# Shaping a minibinder against NADH dehydrogenase

Target, NADH dehydrogenase from Bacillales (possibly a single domain): MAKKKFVYFVSLSSNVPYVLKKALKSAEEENEISIFFDLDGARVLDKRYLKIMERTHNIDLQKMMQQALDKGIKFFGCQMNVLIADGLELVEGAELSGVATFLETAYQADAVLTY

Starting binder, 94 residues: NLSGLPPIVRERARQAAAMAEALAEALSRKDPFKGLSEEEQLRFKISEALSTLRENYGITNLLAVKSIVNDVLERNPEIGISKEAANETIEELQ

Structure prediction before any mutation:
Amino acid sequence: MAKKKFVYFVSLSSNVPYVLKKALKSAEEENEISIFFDLDGARVLDKRYLKIMERTHNIDLQKMMQQALDKGIKFFGCQMNVLIADGLELVEGAELSGVATFLETAYQADAVLTY
Amino acid sequence: NLSGLPPIVRERARQAAAMAEALAEALSRKDPFKGLSEEEQLRFKISEALSTLRENYGITNLLAVKSIVNDVLERNPEIGISKEAANETIEELQ
Repeated sequence: MAKKKFVYFVSLSSNVPYVLKKALKSAEEENEISIFFDLDGARVLDKRYLKIMERTHNIDLQKMMQQALDKGIKFFGCQMNVLIADGLELVEGAELSGVATFLETAYQADAVLTY
Repeated sequence: NLSGLPPIVRERARQAAAMAEALAEALSRKDPFKGLSEEEQLRFKISEALSTLRENYGITNLLAVKSIVNDVLERNPEIGISKEAANETIEELQ
């Protein structure tokens, strides 16, 4: 019966479509999902890079991300990620966050999954 | 306290803690020159923090700088700098 809490730590941008699919399915089961994007994975939170990925993977990634946000999935980008380009255009609904917030979330989670 | 987390998460957590400690120290420094106003002291402290982020960590993105400084101030209320004052000063110095 109990709703589960899952945290995804995503360090590779190529894994993001897969993680979003897993997170959306899990959210349909009433689970609480947070996704922490770090290193290369955080690039998908920049609207400009997101467009490149959509062409490369032939997928509407922006729609998947909006569906995730609509389901209450939280998006966090690592604030100390040096790969964030100048002129970052952060995806709406995402926020830059620190390790303290991540650790608090992760310790309350039933699982932490890395990609 | 980190032992139950994946290795990559543990390493990123250690790096973040070291950075946060360095910034808290920078934001706590007082300009050694006598006579600075509170406003001038604020600019000095923020300037020290910005230099630390740029020189030691390569972080200059405005959104990232604000987010990091705000987090450190929230976790170290004894420093006595409000988020609003810090954000205004960061924008002024950038």

The binder's opening loop lies against target L103, Y107, V112 and T114. Its first helix runs past target F9, D38, L39, M80 and V99, and its third meets target Q79. Every complex here is a computer model, and every binding outcome a prediction.

Each mutant alters one binder residue in the working design, the best so far. Mutations are carried forward only where stated.

## Mutant 1

Problem: L63, in the third helix, grazes target L96. What does L63→Q do?

Solution: Predicted binding is essentially unchanged. Glutamine rests against L96, so this peripheral spot seems to tolerate a polar side chain.

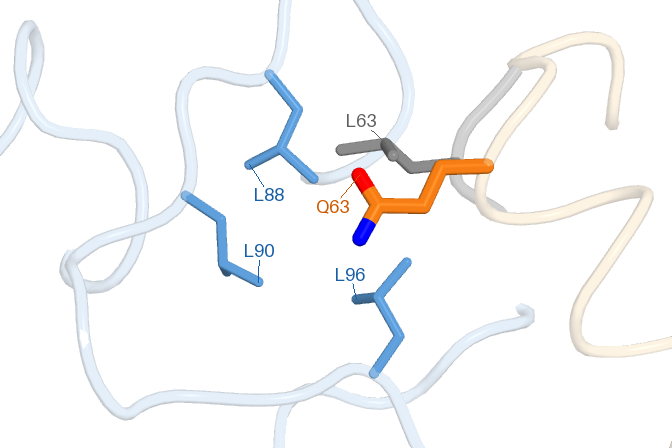
L63→Q near target L88, L90 and L96, with the old side chain gray, the new orange and the target blue. Only one of the repeated predictions is pictured each time, with dashes for its possible hydrogen bonds; a bond that most other predictions lack is treated as absent in the text.

## Mutant 2

Problem: I8, in the first helix, packs against target F9 and L39. How does I8→L fare?

Solution: Predicted binding stays about level. Leucine, similarly sized and hydrophobic, keeps both contacts, although binder N1 and L2 lose their backbone hydrogen bonds to target Y107.

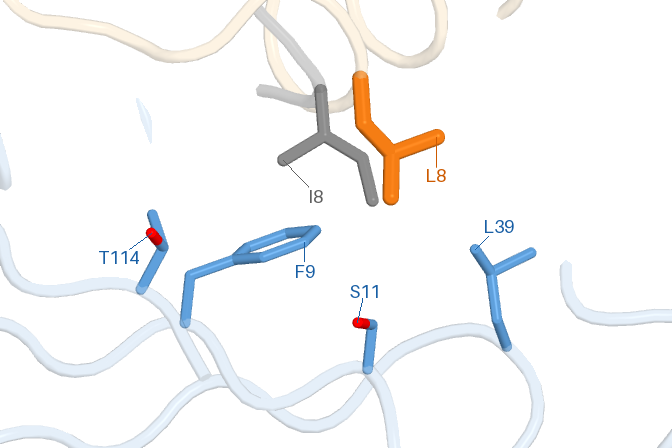
I8→L beside target F9 and L39.

## Mutant 3

Problem: What if I8→E puts an acid against target F9 and L39?

Solution: Predicted binding is reduced, and the binder has no reliable placement. Burying a charge against these nonpolar residues is probably costly.

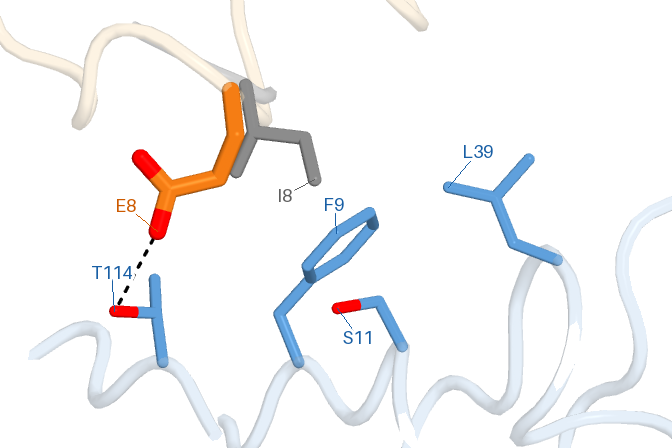
I8→E beside target F9 and L39.

## Mutant 4

Problem: Q15, in the first helix, brushes target M80. What follows from Q15→E?

Solution: Predicted binding is about the same. Glutamate also just brushes M80, perhaps leaving its charge in water.

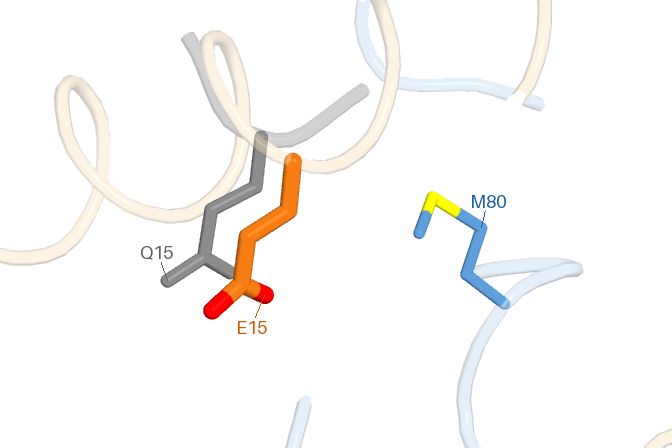
Q15→E near target M80.

## Mutant 5

Problem: Y57, in the second helix, lightly touches target V82. What does Y57→N do?

Solution: Predicted binding barely moves. Asparagine grazes target M80 and V82, while binder N1, L2 and D71 lose hydrogen bonds to the target. The ring appears dispensable.

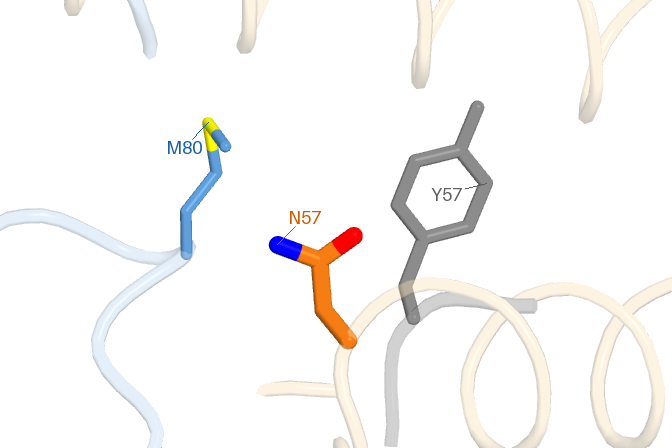
Y57→N near target M80.

## Mutant 6

Problem: L5, in the opening loop, leans on target Y107. How does L5→F compare?

Solution: This mutant is a better predicted binder and becomes the working design. Phenylalanine reaches target L103, A106 and V112, probably filling that hydrophobic patch more fully.

Elsewhere, binder R12 gains contact with target M80, and binder R75 hydrogen-bonds to target T101. Binder L2, P6 and I8 lose their links to target Y107, V112 and F9, respectively.

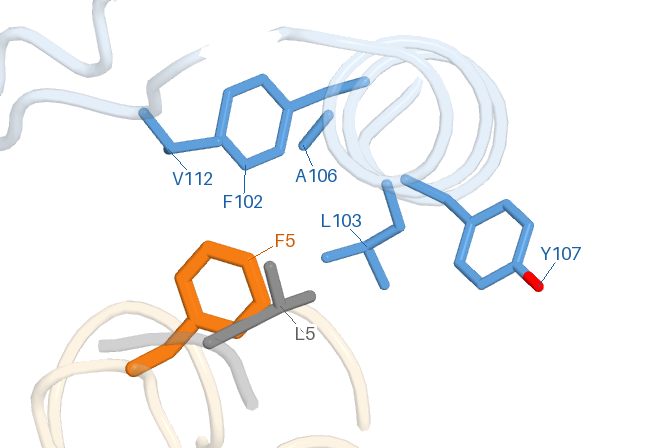
L5→F among target L103, A106, Y107 and V112.

## Mutant 7

Problem: P32, in a loop, makes no lasting target contact. What is the effect of P32→S?

Solution: It is predicted to diminish binding. Serine makes no lasting contact either, so the interface offers no explanation. Proline's rigidity may support the binder's fold.

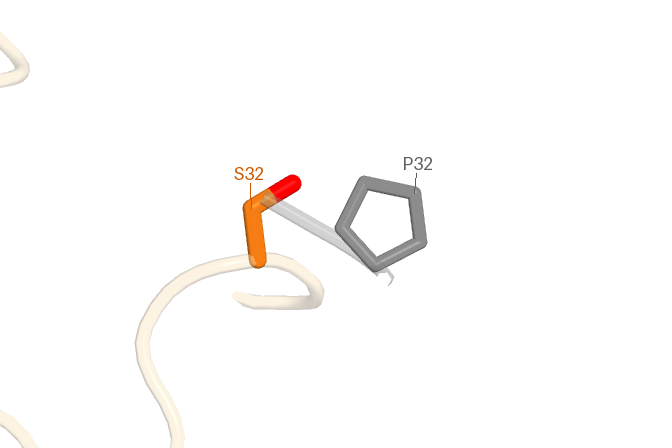
P32→S, with no target residue close enough to draw.

## Mutant 8

Problem: L2, in the opening loop, rests on target L103. What does L2→F bring?

Solution: Predicted binding is reduced. The ring still meets L103, and binder I8 and A13 regain contact with target F9 and L103, respectively. These contacts leave the decline unexplained.

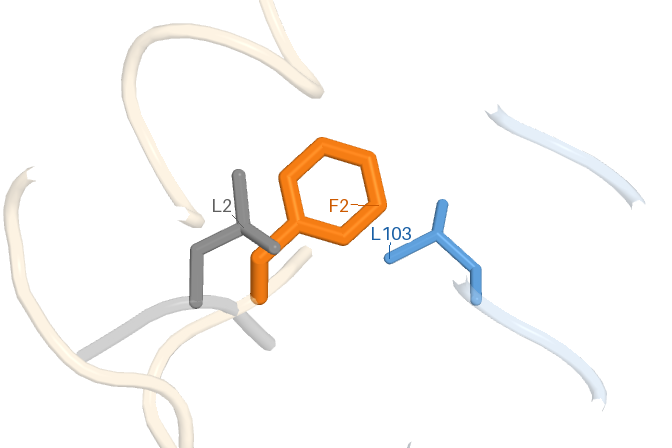
L2→F beside target L103.

## Mutant 9

Problem: V9, in the first helix, sits against target F9. What happens with V9→P?

Solution: The mutant is a far poorer predicted binder, with no dependable docking position. Proline lacks a backbone NH and may distort this helix where it meets the target.

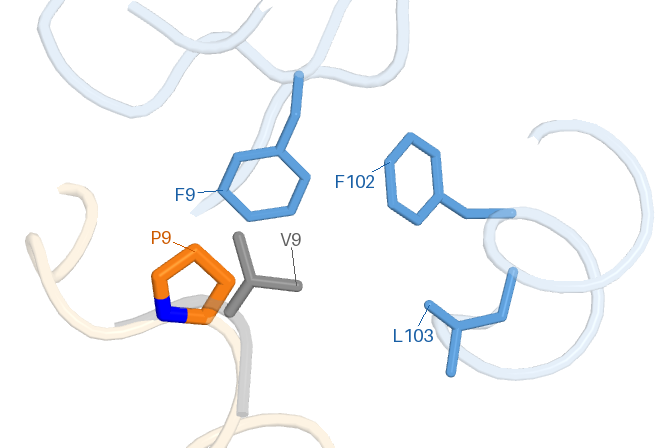
V9→P overlaid on the working design's pose, near target F9, F102 and L103.

## Mutant 10

Problem: D71, in the third helix, hydrogen-bonds to target Q79. How does D71→H fare?

Solution: Predicted binding is reduced. Histidine only skims target Q79 and A100, and binder R75 loses its bond to target T101. Added packing by binder I8 and S67 apparently cannot replace the two hydrogen bonds.

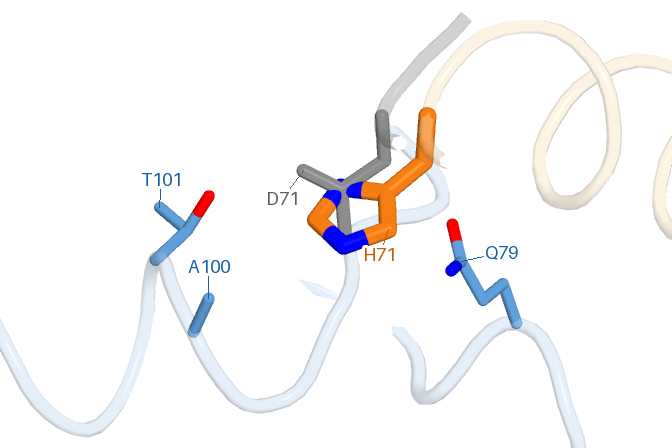
D71→H near target Q79, A100 and T101.

## Mutant 11

Problem: A64, in the third helix, grazes target Q79 and L96. What does A64→R do?

Solution: It is a poorer predicted binder. Yet arginine hydrogen-bonds to the backbone of target Q79, N81 and I84 and packs against target I84 and L96. Other contacts form too, while binder R12 leaves target M80. Confining a large, charged side chain may cost more than these contacts return.

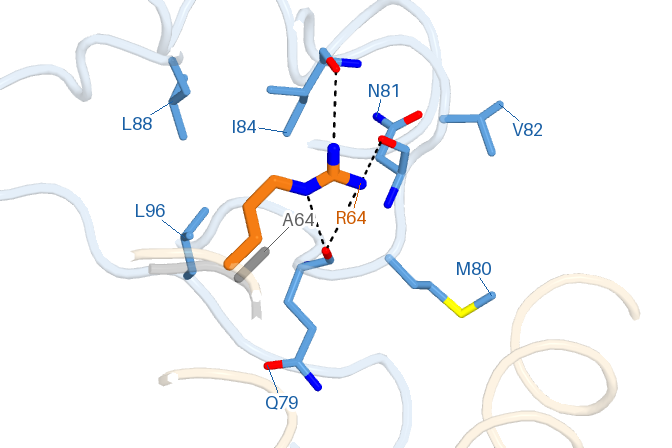
A64→R among target Q79, N81, I84 and L96.

## Mutant 12

Problem: R12, in the first helix, forms a salt bridge with target D38 and lies against target L39 and M80. What follows from R12→Q?

Solution: Predicted binding is sharply reduced, and the modelled placement becomes uncertain. Shorter, neutral glutamine cannot form the salt bridge, which likely anchors the helix.

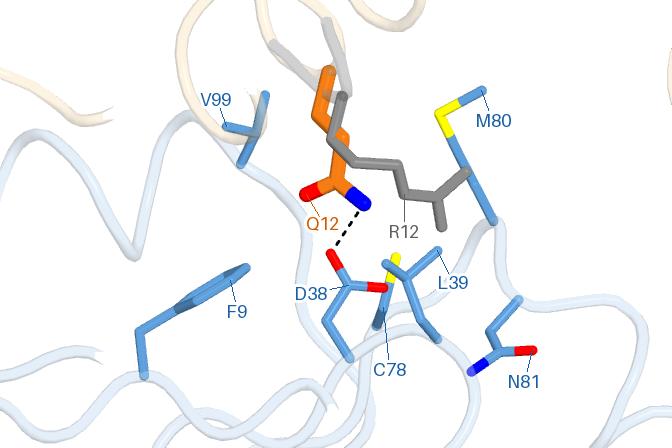
R12→Q near target D38, L39 and M80.

## Mutant 13

Problem: A16, in the first helix, nestles against target M80 and V99. How does A16→Y compare?

Solution: It is predicted to diminish binding. Tyrosine keeps both contacts and adds target A100. At target Q79, binder D71 loses its hydrogen bond while binder S67 gains a backbone one, suggesting that the bulky ring shifts the fit.

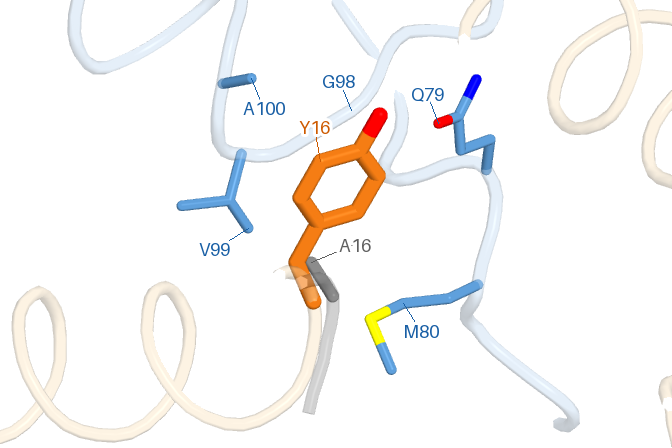
A16→Y beside target M80, V99 and A100.

## Mutant 14

Problem: What does A16→S do at the same spot against target M80 and V99?

Solution: Predicted binding is improved, and S16 joins F5 in the working design. Serine touches the same two residues. Its small size probably suits the space, but the contacts do not explain its advantage over alanine.

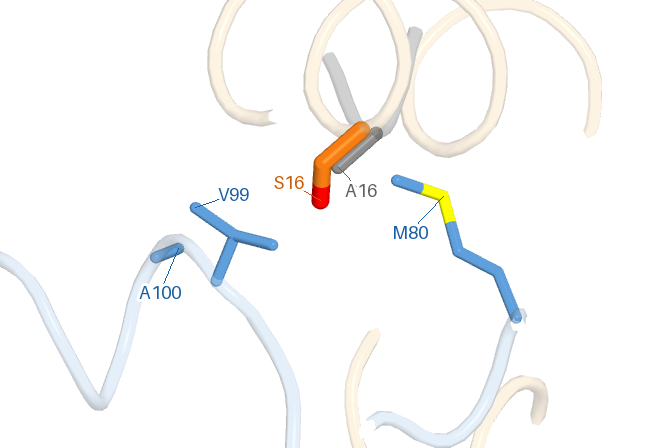
A16→S beside target M80 and V99.

## Mutant 15

Problem: Binder V9 still packs against target F9. What happens with V9→I?

Solution: It is predicted to boost binding and is carried forward. Isoleucine contacts both target F9 and F102, and binder I8 regains target F9. The extra carbon likely fills space between the aromatic rings.

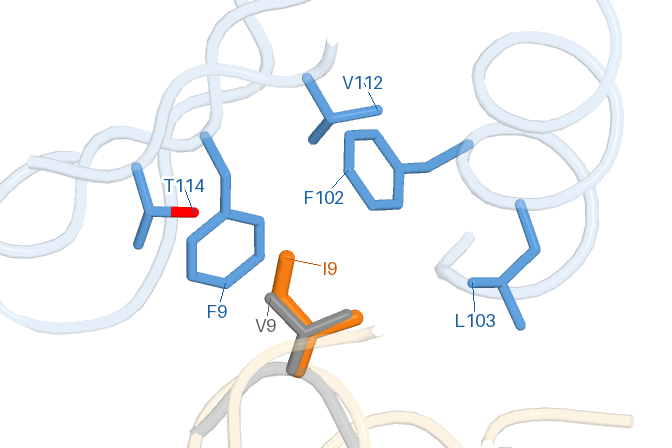
V9→I beside target F9 and F102.

## Mutant 16

Problem: V65, in the third helix, has no persistent target contact. What does V65→I do?

Solution: Predicted binding is practically unchanged. Isoleucine likewise stays off the target, consistent with a mild swap outside the interface.

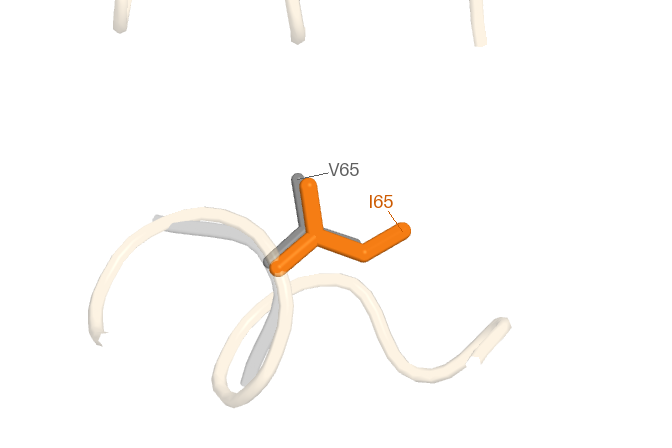
V65→I, with no target residue within drawing range.

## Mutant 17

Problem: T60, in the loop before the third helix, has no stable target contact. How does T60→V fare?

Solution: This is a poorer predicted binder. Valine's faint touch on target A85 hardly explains why. Threonine's hydroxyl may help organize the loop.

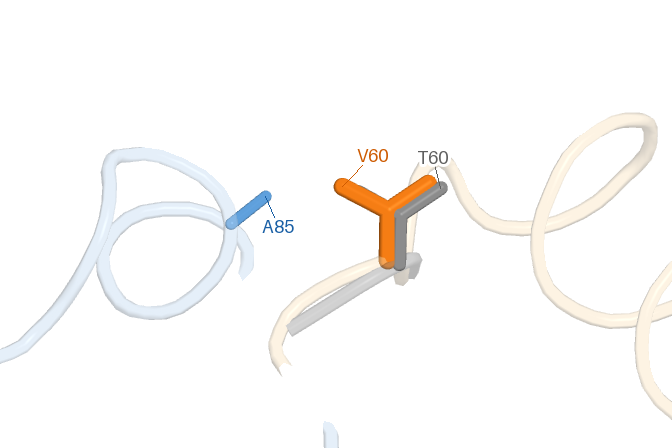
T60→V near target A85.

## Mutant 18

Problem: Binder S16 sits against target M80 and V99. What is the effect of S16→R?

Solution: Predicted binding is greatly reduced. Arginine does form a salt bridge with target D38, pack against target C78, M80 and V99, and hydrogen-bond to the backbone of target S97 and G98.

Other contacts rearrange, however: despite some gains, binder F5, I8 and D71 lose target L103, L39 and Q79, respectively. As with tyrosine, bulk seems disruptive here, and the charge may compete with binder R12 for D38.

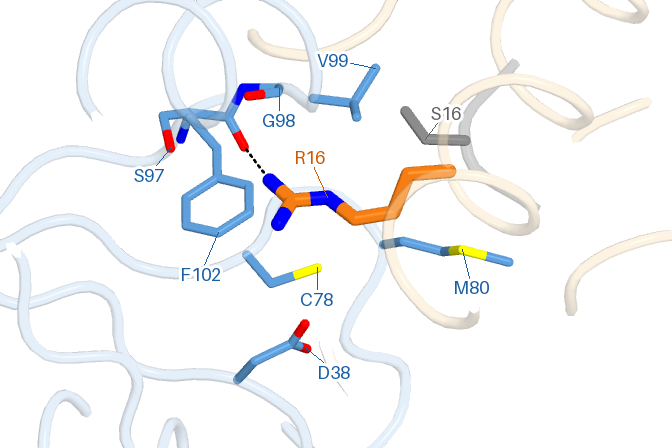
S16→R among target D38, C78, M80 and V99.

## Mutant 19

Problem: Binder R12 packs against target D38 and L39, forming a salt bridge with D38. What does R12→M do?

Solution: The mutant is a much poorer predicted binder, lacking a convincing pose. Methionine is long but uncharged. Together with the glutamine result, this suggests that the positive charge matters.

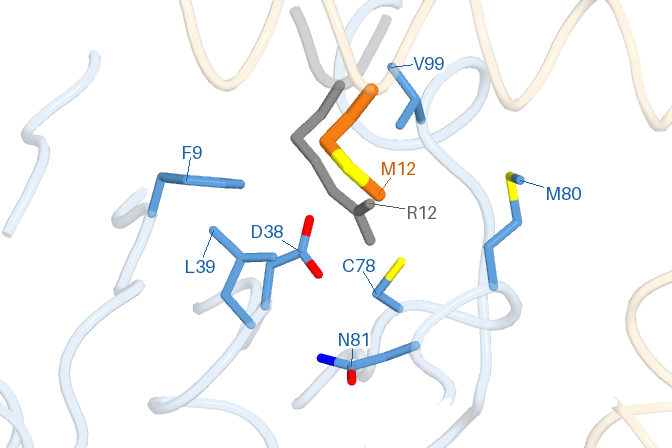
R12→M near target D38 and L39.

## The final design

The best design carries L5→F + V9→I + A16→S. It is a far better predicted binder than the start, with a confidently modelled interface.

Final sequence: NLSGFPPIIRERARQSAAMAEALAEALSRKDPFKGLSEEEQLRFKISEALSTLRENYGITNLLAVKSIVNDVLERNPEIGISKEAANETIEELQ

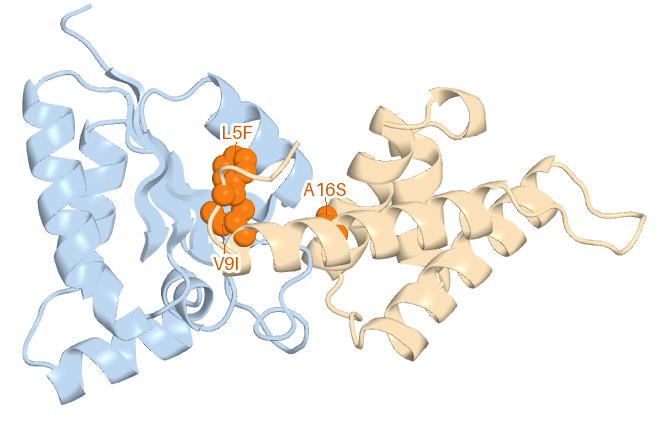
The final complex, with the target pale blue, the binder pale orange and the mutated side chains as orange spheres.

## What this target wants

The predictions favor close hydrophobic packing from the binder's opening loop and first helix. Phenylalanine at position 5 covers target L103, A106, Y107 and V112. Isoleucine at 9 meets target F9 and F102, and isoleucine or leucine at 8 meets target F9 and L39. Position 2 does better with leucine than phenylalanine against target L103.

They also favor arginine at binder position 12, paired with target D38, and a small residue at 16 against target M80 and V99, with serine the best tried. On the third helix, binder S67 and D71 hydrogen-bond to target Q79. Binder R75 bonds to target T101 and forms a salt bridge with target E104, although of these three only D71 was tested.

The models argue against an acid at binder position 8, proline at 9, a neutral residue at 12, bulk at 16, arginine at 64 and histidine at 71. They prefer keeping binder P32 and T60, even though neither holds the target directly. Extra contacts alone do not ensure better predicted binding.